Designing a minibinder against an antibiotic biosynthesis monooxygenase

The target is an antibiotic biosynthesis monooxygenase from Desulfobulbaceae bacterium A2.

Target sequence: MLAVVVELHVEEQQRQEYLQLAARLGQQLEQIDGFLSIERFESLSQPGRILSLSYWRDEEAVARWRQQEAHRAAQSQARNGLLRQYRFTVLQALRQYGKEARDQAPVDSRSFHGV

Starting binder: GMTLDDIIELYAERGGGFMSTDDFIMFLIKLKRSSKSEEDMDRKLDEQRERMKEVFREVLREQGVEDDEELVREVDEHIEKEIALRRELIDEIN

Co-folded model of the target and the binder:
């Protein structure tokens, strides 16, 4: 299981537009075989600092995500260098457990594959 | 054989890097906010389409497949889908 962490800064006046597009593009993510979940968090100490955390079954799922038409389009625009303080990290999960997180993960995964 | 996905990957490599979903979101917000009118937005999207066509043609030529009519058609269709998606997403903001 892999986690993808994206760290970025979103200006206050762009926040609602960011959230709208994130929700819209999140619907496309749910169609990818091996997508598990995504959630966005805001830093308590640095307003506007966003962490996007997503979970993926394997590297092939992350590769399918990169090849999605919307995601491939983002790749085609990489020359524009648009985000300040942007960091993209791919992590391999060695262990994951907890009561509530476990309950949601199996349900979310079942719903994703049941579509 | 050489597939559309192969061509897209080569195209992305020319861009000097990988753009995440969040990077794409911020690109669209900037594009919307910098556009003075619907006409200006359409012009900017047309410019993006033409730049994509130029780079994709170069990739196809370098790979020796610019005469593969089906692959070229798939590339052209991909570009149009991308431009249409950008317009759709921008219209959904608000």
């Amino acid at each position: 299981m892999l986690a993808v962490v994206v760290e970025l800064h979103v200006e206050e006046q762009q926040r609602q537009e960011y959230l709208q597009l994130a929700a819209r593009l999140g619907q496309q993510l749910e169609q990818i075989d091996g997508f598990l979940s995504i959630e966005r968090f805001e830093s308590l100490s640095q307003p506007g600092r966003i962490l996007s955390l997503s979970y993926w079954r394997d590297e092939e799922a992350v590769a399918r995500w990169r090849q999605q038409e919307a995601h491939r389009a983002a790749q085609s625009q990489a020359r524009n260098g648009l985000l300040r303080q942007y960091r993209f990290t791919v992590l391999q999960a060695l262990r994951q457990y907890g009561k509530e997180a476990r309950d949601q993960a199996p349900v979310d995964s079942r719903s994703f594959h049941g579509v | 054989g050489m597939t559309l996905d192969d061509i897209i990957e080569l195209y992305a490599e020319r861009g000097g890097g990988f753009m995440s979903t969040d990077d794409f979101i911020m690109f669209l917000i900037k594009l919307k906010r910098s556009s003075k009118s619907e006409e200006d937005m359409d012009r900017k999207l047309d410019e993006q389409r033409e730049r994509m066509k130029e780079v994709f043609r170069e990739v196809l030529r370098e790979q020796g497949v610019e005469d593969d009519e089906e692959l070229v058609r798939e590339v052209d269709e991909h570009i149009e889908k991308e431009i249409a998606l950008r317009r759709e997403l921008i219209d959904e903001i608000n």

Every structure and binding outcome here is a computed prediction, and nothing has been measured.

The first candidate changes the binder's methionine 19 to alanine, isoleucine 25 to tyrosine and leucine 85 to isoleucine. Ile25, in helix 2, nestles among the target's Tyr18, Leu21, Ala22 and Leu25; Leu85 grazes its Gln28, and Met19 has no steady partner. We'd expect binding to be far weaker than that of the parent sequence, here the starting binder. No reliable pose emerges, possibly because tyrosine overfills the hydrophobic site.

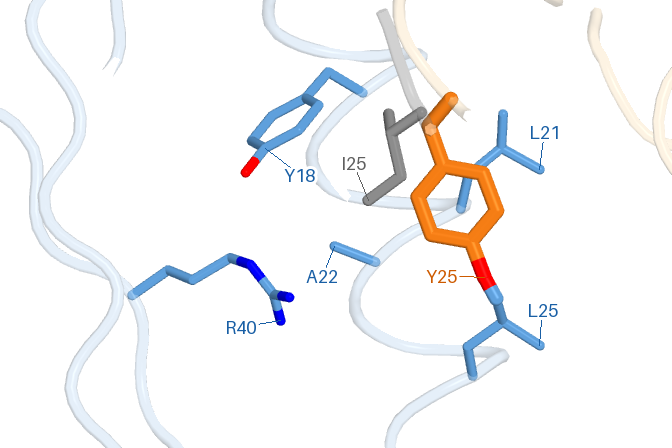
Isoleucine 25 to tyrosine, with the old side chain gray, the new one orange, and target residues including Tyr18, Leu21 and Leu25 blue. Here and below, any dashes link polar atoms that lie close in one sampled model; some don't hold up in repeat predictions, and the text doesn't count them.

Next come phenylalanine 18 to asparagine, phenylalanine 24 to methionine and glutamate 92 to phenylalanine. These positions respectively brush the target's Arg66, lean on its Leu25 and form a salt bridge with its Arg24. With these changes, binding would probably be about the same, so the parent stays. The pose shifts: Met24 adds the target's Arg72, while Phe92 lies against its Gln20, Leu21 and Arg24. New packing may offset lost charge pairing.

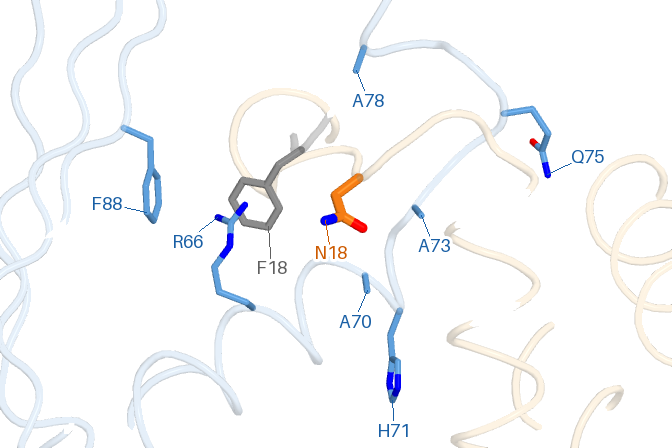
Phenylalanine 18 to asparagine, near the target's Arg66, Ala70 and Ala73.

Now take phenylalanine 18 to leucine and leucine 28 to tyrosine. The first sits in a loop by the target's Arg66, the second in helix 2 against its Leu21. The pair seems highly unfavorable to predicted binding. The complex cannot be modelled confidently; tyrosine may be too bulky at 28, though neither change is tested alone.

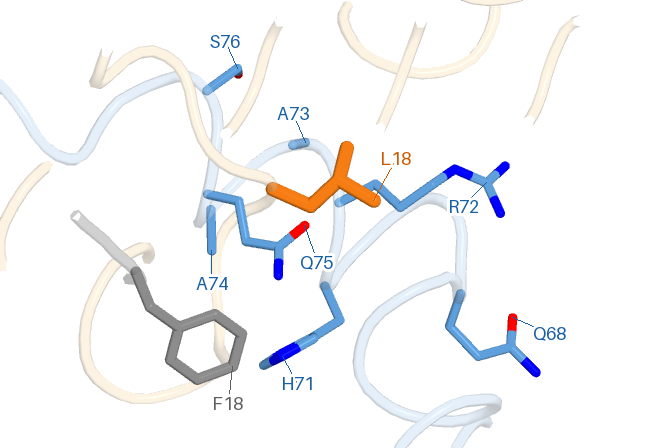
Phenylalanine 18 to leucine, laid onto the parent's pose near the target's His71, Arg72 and Ala74.

Another candidate changes lysine 30 to glutamate and leucine 85 to glutamate. Lys30 rests on the target's Leu82, and Leu85, in helix 4, hardly reaches its Gln28. Here the changes raise predicted binding greatly, and this becomes the parent sequence. Glu30 keeps the same contact, while Glu85 hydrogen-bonds to the target's Gln28 and forms a salt bridge with its Arg72. A carboxylate plausibly suits these polar neighbors better than leucine, although the two changes share the credit.

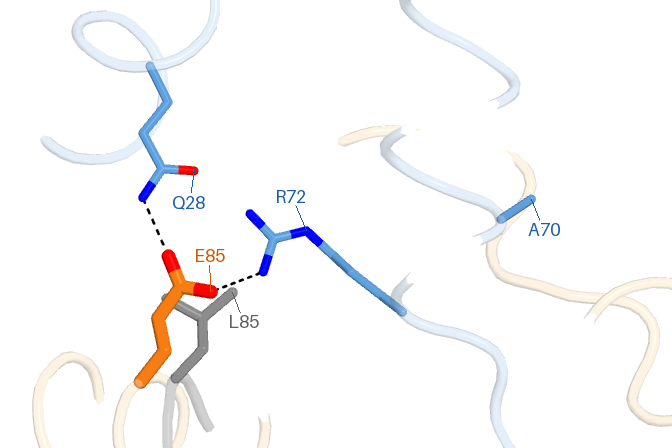
Leucine 85 to glutamate, with the target's Gln28, Ala70 and Arg72.

Consider isoleucine 25 to arginine, arginine 33 to glutamine and asparagine 94 to tyrosine. Ile25 occupies its hydrophobic site, Arg33 skims the target's Gln14, and the backbone of Asn94 hydrogen-bonds to its Gln20. This candidate is predicted to lose much of its affinity. No convincing pose remains, and burying a charge at 25 is a likely cause.

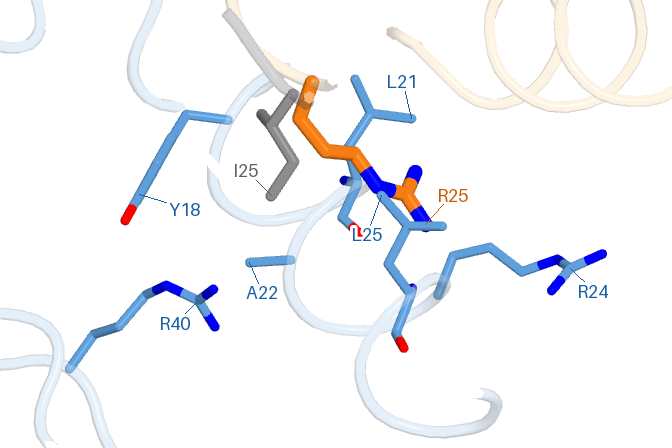
Isoleucine 25 to arginine, laid onto the parent's pose among the target's Tyr18, Leu21, Ala22 and Leu25.

The next changes are methionine 26 to serine, arginine 51 to glutamate and glutamate 85 to asparagine. Met26 packs against the target's Leu8, Tyr18 and Leu83, Arg51 against its Gln75, and Glu85 holds its Gln28 and Arg72. We'd expect much weaker binding than the parent's. Glu51 keeps its contact, but Ser26 and Asn85 scarcely reach the target. The shorter side chains probably leave a hydrophobic gap and an unpartnered charge.

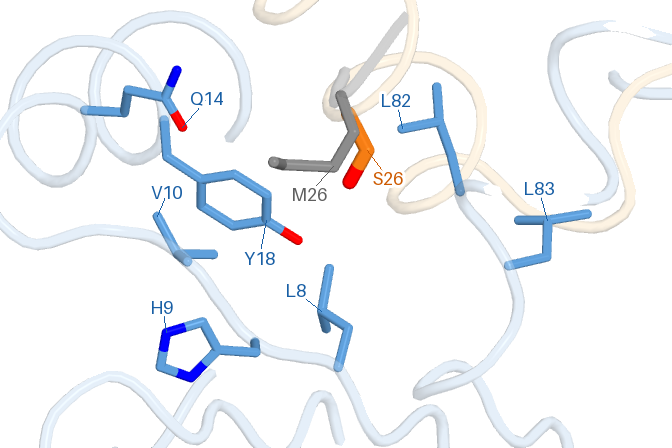
Methionine 26 to serine, with the target's Leu8, Tyr18 and Leu83.

Now arginine 51 goes to phenylalanine and glutamate 82 to aspartate. Arg51, in helix 3, lies on the target's Gln75, and Glu82 lightly touches its His71 and Arg72. If these changes were made, binding would probably be compromised. Phe51 still meets the target's Gln75, and Asp82 gains a hydrogen bond to its Ala73 backbone, so the contacts do not explain the decline.

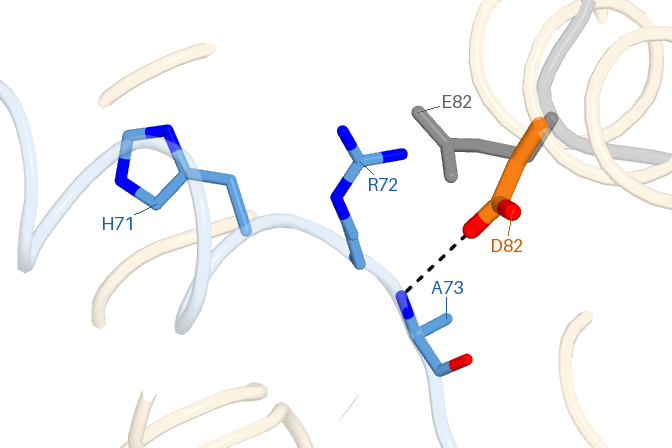
Glutamate 82 to aspartate, beside the target's His71, Arg72 and Ala73.

Take phenylalanine 18 to tyrosine, serine 20 to arginine and isoleucine 25 to threonine. Phe18 now lies against the target's Arg72, Ala74 and Arg79; Ser20 fits by its Trp65 and Phe88 and hydrogen-bonds to its Tyr86; Ile25 fills the hydrophobic site. The combination seems very unfavorable to predicted binding. No dependable pose is found. Arginine may crowd the space at 20, and threonine offers less nonpolar surface than isoleucine.

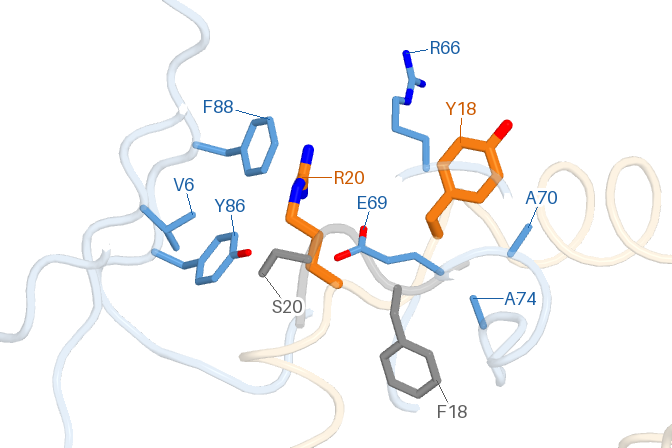
Phenylalanine 18 to tyrosine and serine 20 to arginine, near the target's Arg66, Ala74, Tyr86 and Phe88.

The following candidate changes aspartate 23 to glutamate, glutamate 82 to aspartate and arginine 86 to tyrosine. Asp23 pairs with the target's Arg79 and touches its Leu83, Glu82 grazes its His71 and Arg72, and Arg86 hydrogen-bonds to its Arg72 backbone. Here predicted binding rises, and all three are carried forward. Glu23 keeps the salt bridge and adds packing, while Asp82 and Tyr86 hydrogen-bond to the target's loop backbone at Ala73, with Tyr86 also reaching Ala74. A firmer hold on that loop may help, but Asp82 also appeared in a candidate predicted to be weaker.

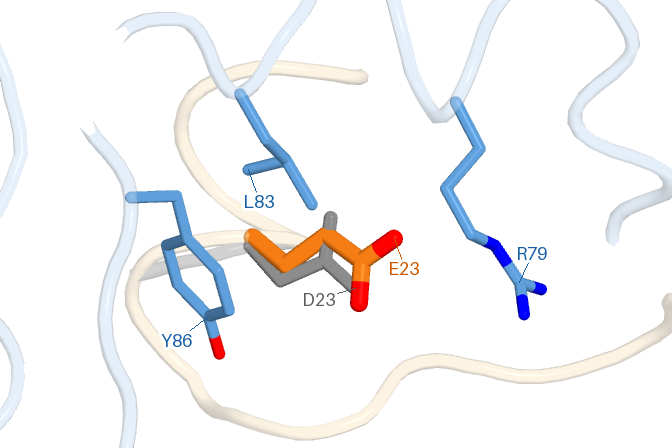
Aspartate 23 to glutamate, with the target's Arg79, Leu83 and Tyr86.

Next are glycine 17 to alanine and arginine 51 to phenylalanine. Gly17 makes backbone hydrogen bonds with the target's Arg72, Ala74 and Arg79, while Arg51 brushes its Gln75 and Gln77. This candidate is expected to lose affinity. Phe51 rests on the target's Gln75; Ala17 touches its Ala70 but loses the bonds to Arg72 and Ala74. Glycine's flexibility may let the two loops approach closely.

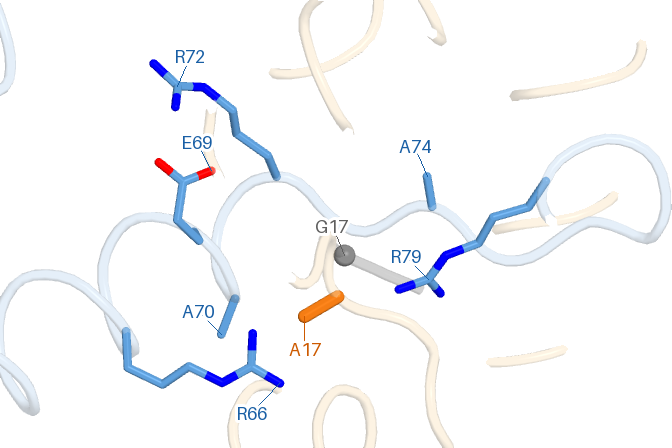
Glycine 17 to alanine, near the target's Ala70, Arg72, Ala74 and Arg79.

Now come glutamate 9 to arginine and isoleucine 93 to leucine. Glu9, in helix 1, hydrogen-bonds to the target's His71, and Ile93 contacts its Glu17 and Leu21. We'd expect binding to be weaker than the parent's. Leu93 keeps those contacts and adds the target's Gln20, but Arg9 merely grazes its Gln67. The lost histidine bond is the likelier cost.

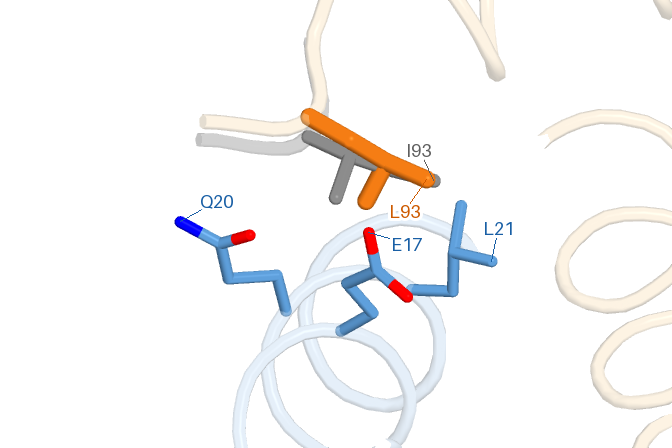
Isoleucine 93 to leucine, with the target's Glu17, Gln20 and Leu21.

Another pair is glutamate 23 to isoleucine and glutamate 30 to lysine. Glu23 forms the salt bridge with the target's Arg79, and Glu30 lies on its Leu82. With these changes, binding would probably suffer. Ile23 packs against the target's Leu83 and Tyr86 but cannot pair with a charge, and Lys30 has no steady contact. Removing acids near an arginine-rich surface is a plausible cause.

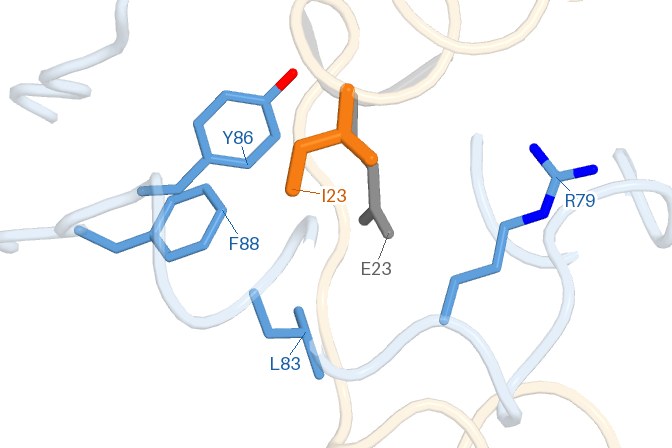
Glutamate 23 to isoleucine, with the target's Arg79, Leu83 and Tyr86.

Consider leucine 28 to arginine, glutamine 48 to isoleucine and glutamate 85 to tryptophan. Leu28 covers the target's Leu21, Gln48 skims its Ala74 and Gln75, and Glu85 engages its Gln28 and Arg72. These changes seem strongly unfavorable to predicted binding. There is no trustworthy pose. Tryptophan cannot make the salt bridge, and arginine likely suits a leucine neighbor poorly.

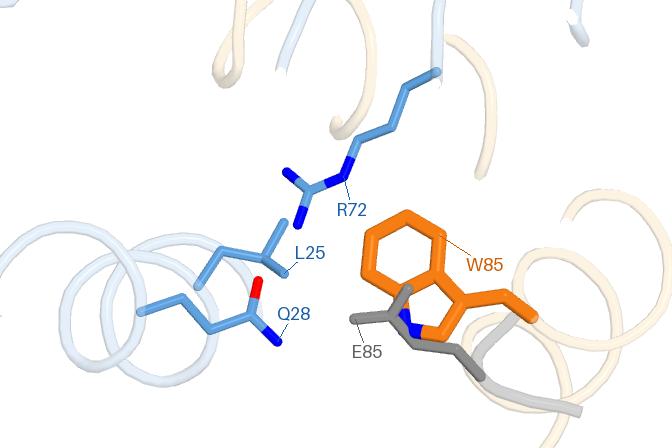
Glutamate 85 to tryptophan, near the target's Leu25, Gln28 and Arg72.

The next candidate changes glutamate 9 to aspartate, aspartate 22 to glutamate and phenylalanine 24 to asparagine. Glu9 bonds to the target's His71; Asp22 hydrogen-bonds to its Tyr18 and Ser52 and pairs with its Arg40; Phe24 contacts its Leu25 and Arg72. Here predicted binding drops sharply. Glu22 retains its partners, but Asp9 switches to the target's Gln67, and Asn24 moves to its His71. Lost hydrophobic packing at 24 may matter, as may the loss of backbone bonds from binder residues 17 and 18.

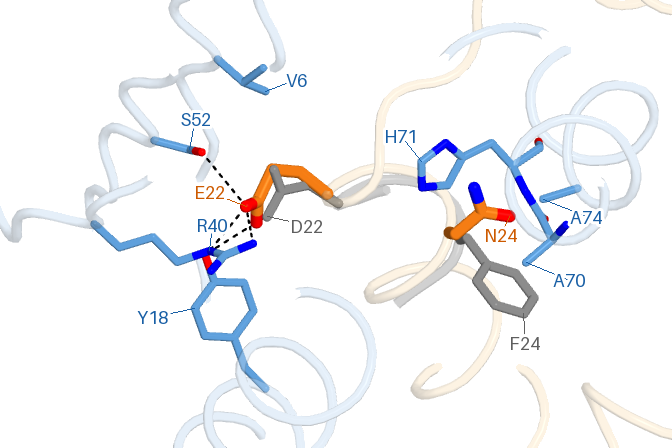
Aspartate 22 to glutamate and phenylalanine 24 to asparagine, with the target's Tyr18, Arg40, Ser52 and His71.

Now take methionine 19 to aspartate and glutamine 48 to asparagine. Met19 touches the target's Tyr86 and bonds through its own backbone to the target's Arg66, while Gln48 just reaches the target's Ala74 and Gln75. This candidate is predicted to gain affinity and becomes the parent sequence. Asp19 adds a salt bridge with that arginine, and Asn48 hydrogen-bonds to the target's Ala73 backbone and packs against its Ala74. Either new polar link could account for the gain.

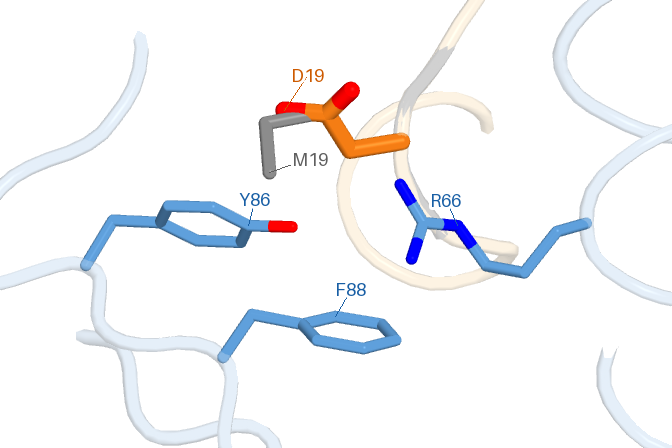
Methionine 19 to aspartate, with the target's Arg66, Tyr86 and Phe88.

Next are glycine 16 to leucine and histidine 78 to methionine. Gly16 lies loosely by the target's Ala70 and Ala74 to Ser76, and His78 hydrogen-bonds to its His71 backbone. We'd expect weaker binding than the parent's. Leu16 gains a backbone bond to the target's Arg79, but Met78 only packs against its His71, and the binder's Glu9 and Tyr11 lose hydrogen bonds too. The polar network around the target's loop probably loosens.

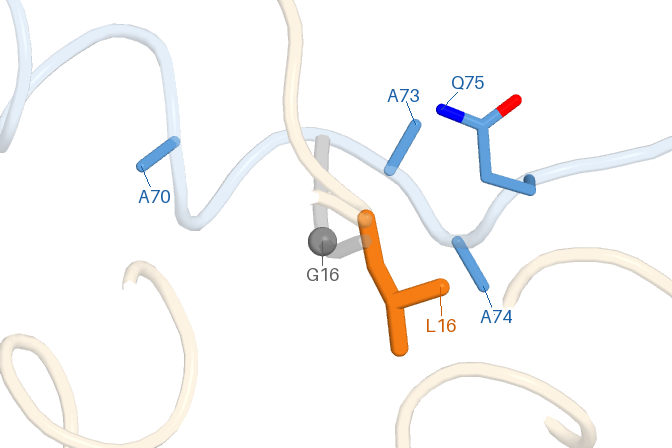
Glycine 16 to leucine, near the target's Ala70, Ala73, Ala74 and Gln75.

Another candidate changes arginine 33 to histidine and aspartate 76 to asparagine. Arg33 rests on the target's Gln14, and Asp76 has no steady partner. If these were made, binding would probably be reduced. His33 hydrogen-bonds to the target's Glu17 and Asn76 stays clear, so local contacts explain little. Elsewhere, the binder's Tyr11 lets go of the target's His71 and Arg72.

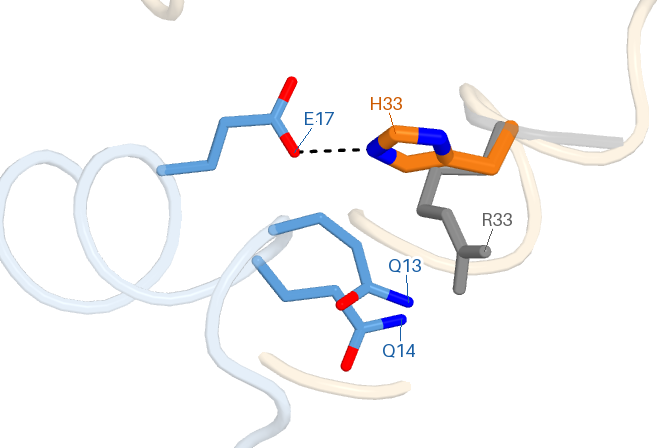
Arginine 33 to histidine, with the target's Gln13, Gln14 and Glu17.

Consider phenylalanine 24 to tyrosine and arginine 51 to phenylalanine. Phe24 sits against the target's Leu25 and Arg72, and Arg51 against its Gln75. The pair seems inconsequential for predicted binding, and the parent stays. Both keep their packing, and Tyr24 adds a hydrogen bond to the target's Arg72. Like methionine earlier, tyrosine probably preserves the nonpolar surface useful here.

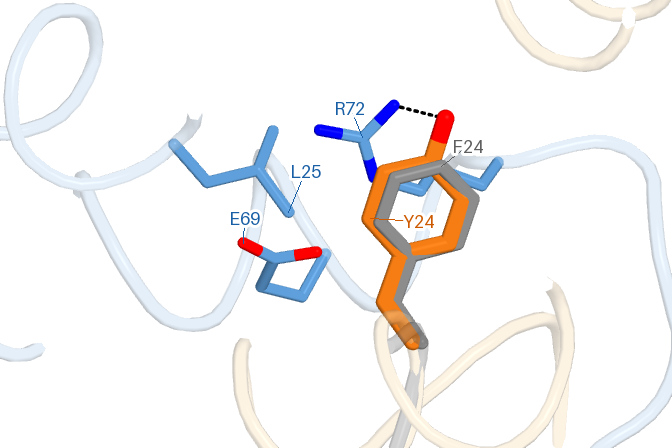
Phenylalanine 24 to tyrosine, with the target's Leu25, Glu69 and Arg72.

Now come phenylalanine 18 to leucine, arginine 51 to lysine and glutamate 85 to alanine. Phe18 spreads across the target's Glu69, Arg72, Ala74 and Ser76, Arg51 meets its Gln75, and Glu85 holds its Gln28 and Arg72. Here predicted binding falls steeply. Leu18 packs only against the target's Ala74, Lys51 grazes its Gln77, and Ala85 loses steady contact. The missing salt bridge and ring probably both contribute, though asparagine at 18 was tolerated earlier in a shifted pose.

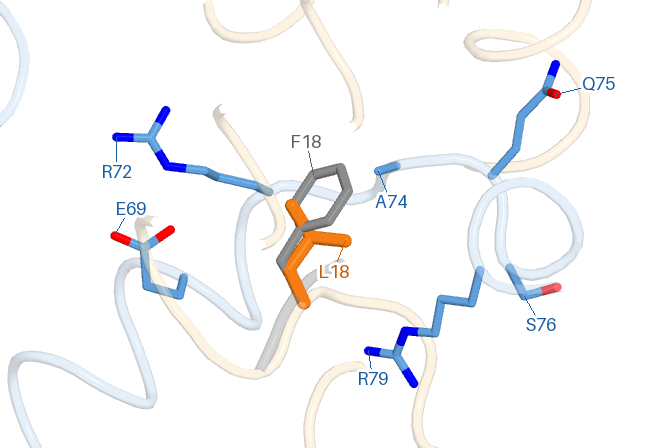
Phenylalanine 18 to leucine, near the target's Glu69, Arg72, Ala74 and Ser76.

The best design overall carries Asp19, Glu23, Glu30, Asn48, Asp82, Glu85 and Tyr86. It has a confidently modelled interface and is predicted to bind far better than the starting binder.

Final binder: GMTLDDIIELYAERGGGFDSTDEFIMFLIELKRSSKSEEDMDRKLDENRERMKEVFREVLREQGVEDDEELVREVDEHIEKDIAEYRELIDEIN

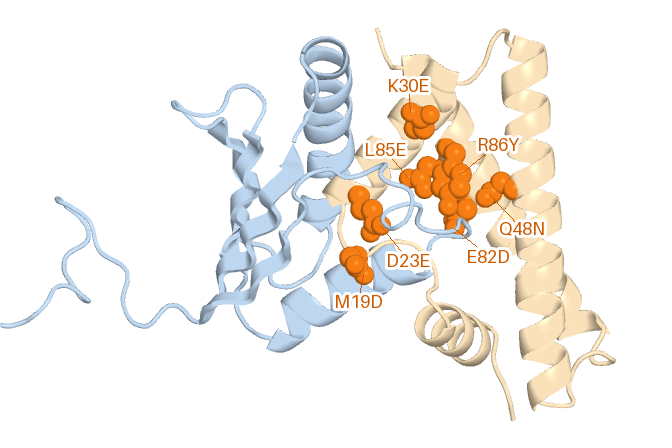
The whole final complex, with the target pale blue, the binder pale orange, and side chains that differ from the start as orange spheres.

Because the changes came in groups, the lessons for single positions are inferences. The predictions favor a hydrophobic face on binder helix 2, with isoleucine at 25, methionine at 26, leucine at 28 and a large, mostly nonpolar residue at 24, covering the target's Leu8, Tyr18, Leu21 and Leu25. Around it they favor acids: binder positions 19, 22 and 85 pair with the target's Arg66, Arg40 and Arg72, and glutamates remain at 9, 23 and 30. The target's loop around Ala73 appears to want hydrogen bonds to its backbone, supplied by the binder's Tyr11, Asn48, His78, Asp82 and Tyr86, with Phe18 packed alongside.

The predictions argue against bulky or polar replacements at binder positions 25 and 28, shrinking 26, enlarging the glycines at 16 and 17 or the serine at 20, and giving up the glutamate at 85.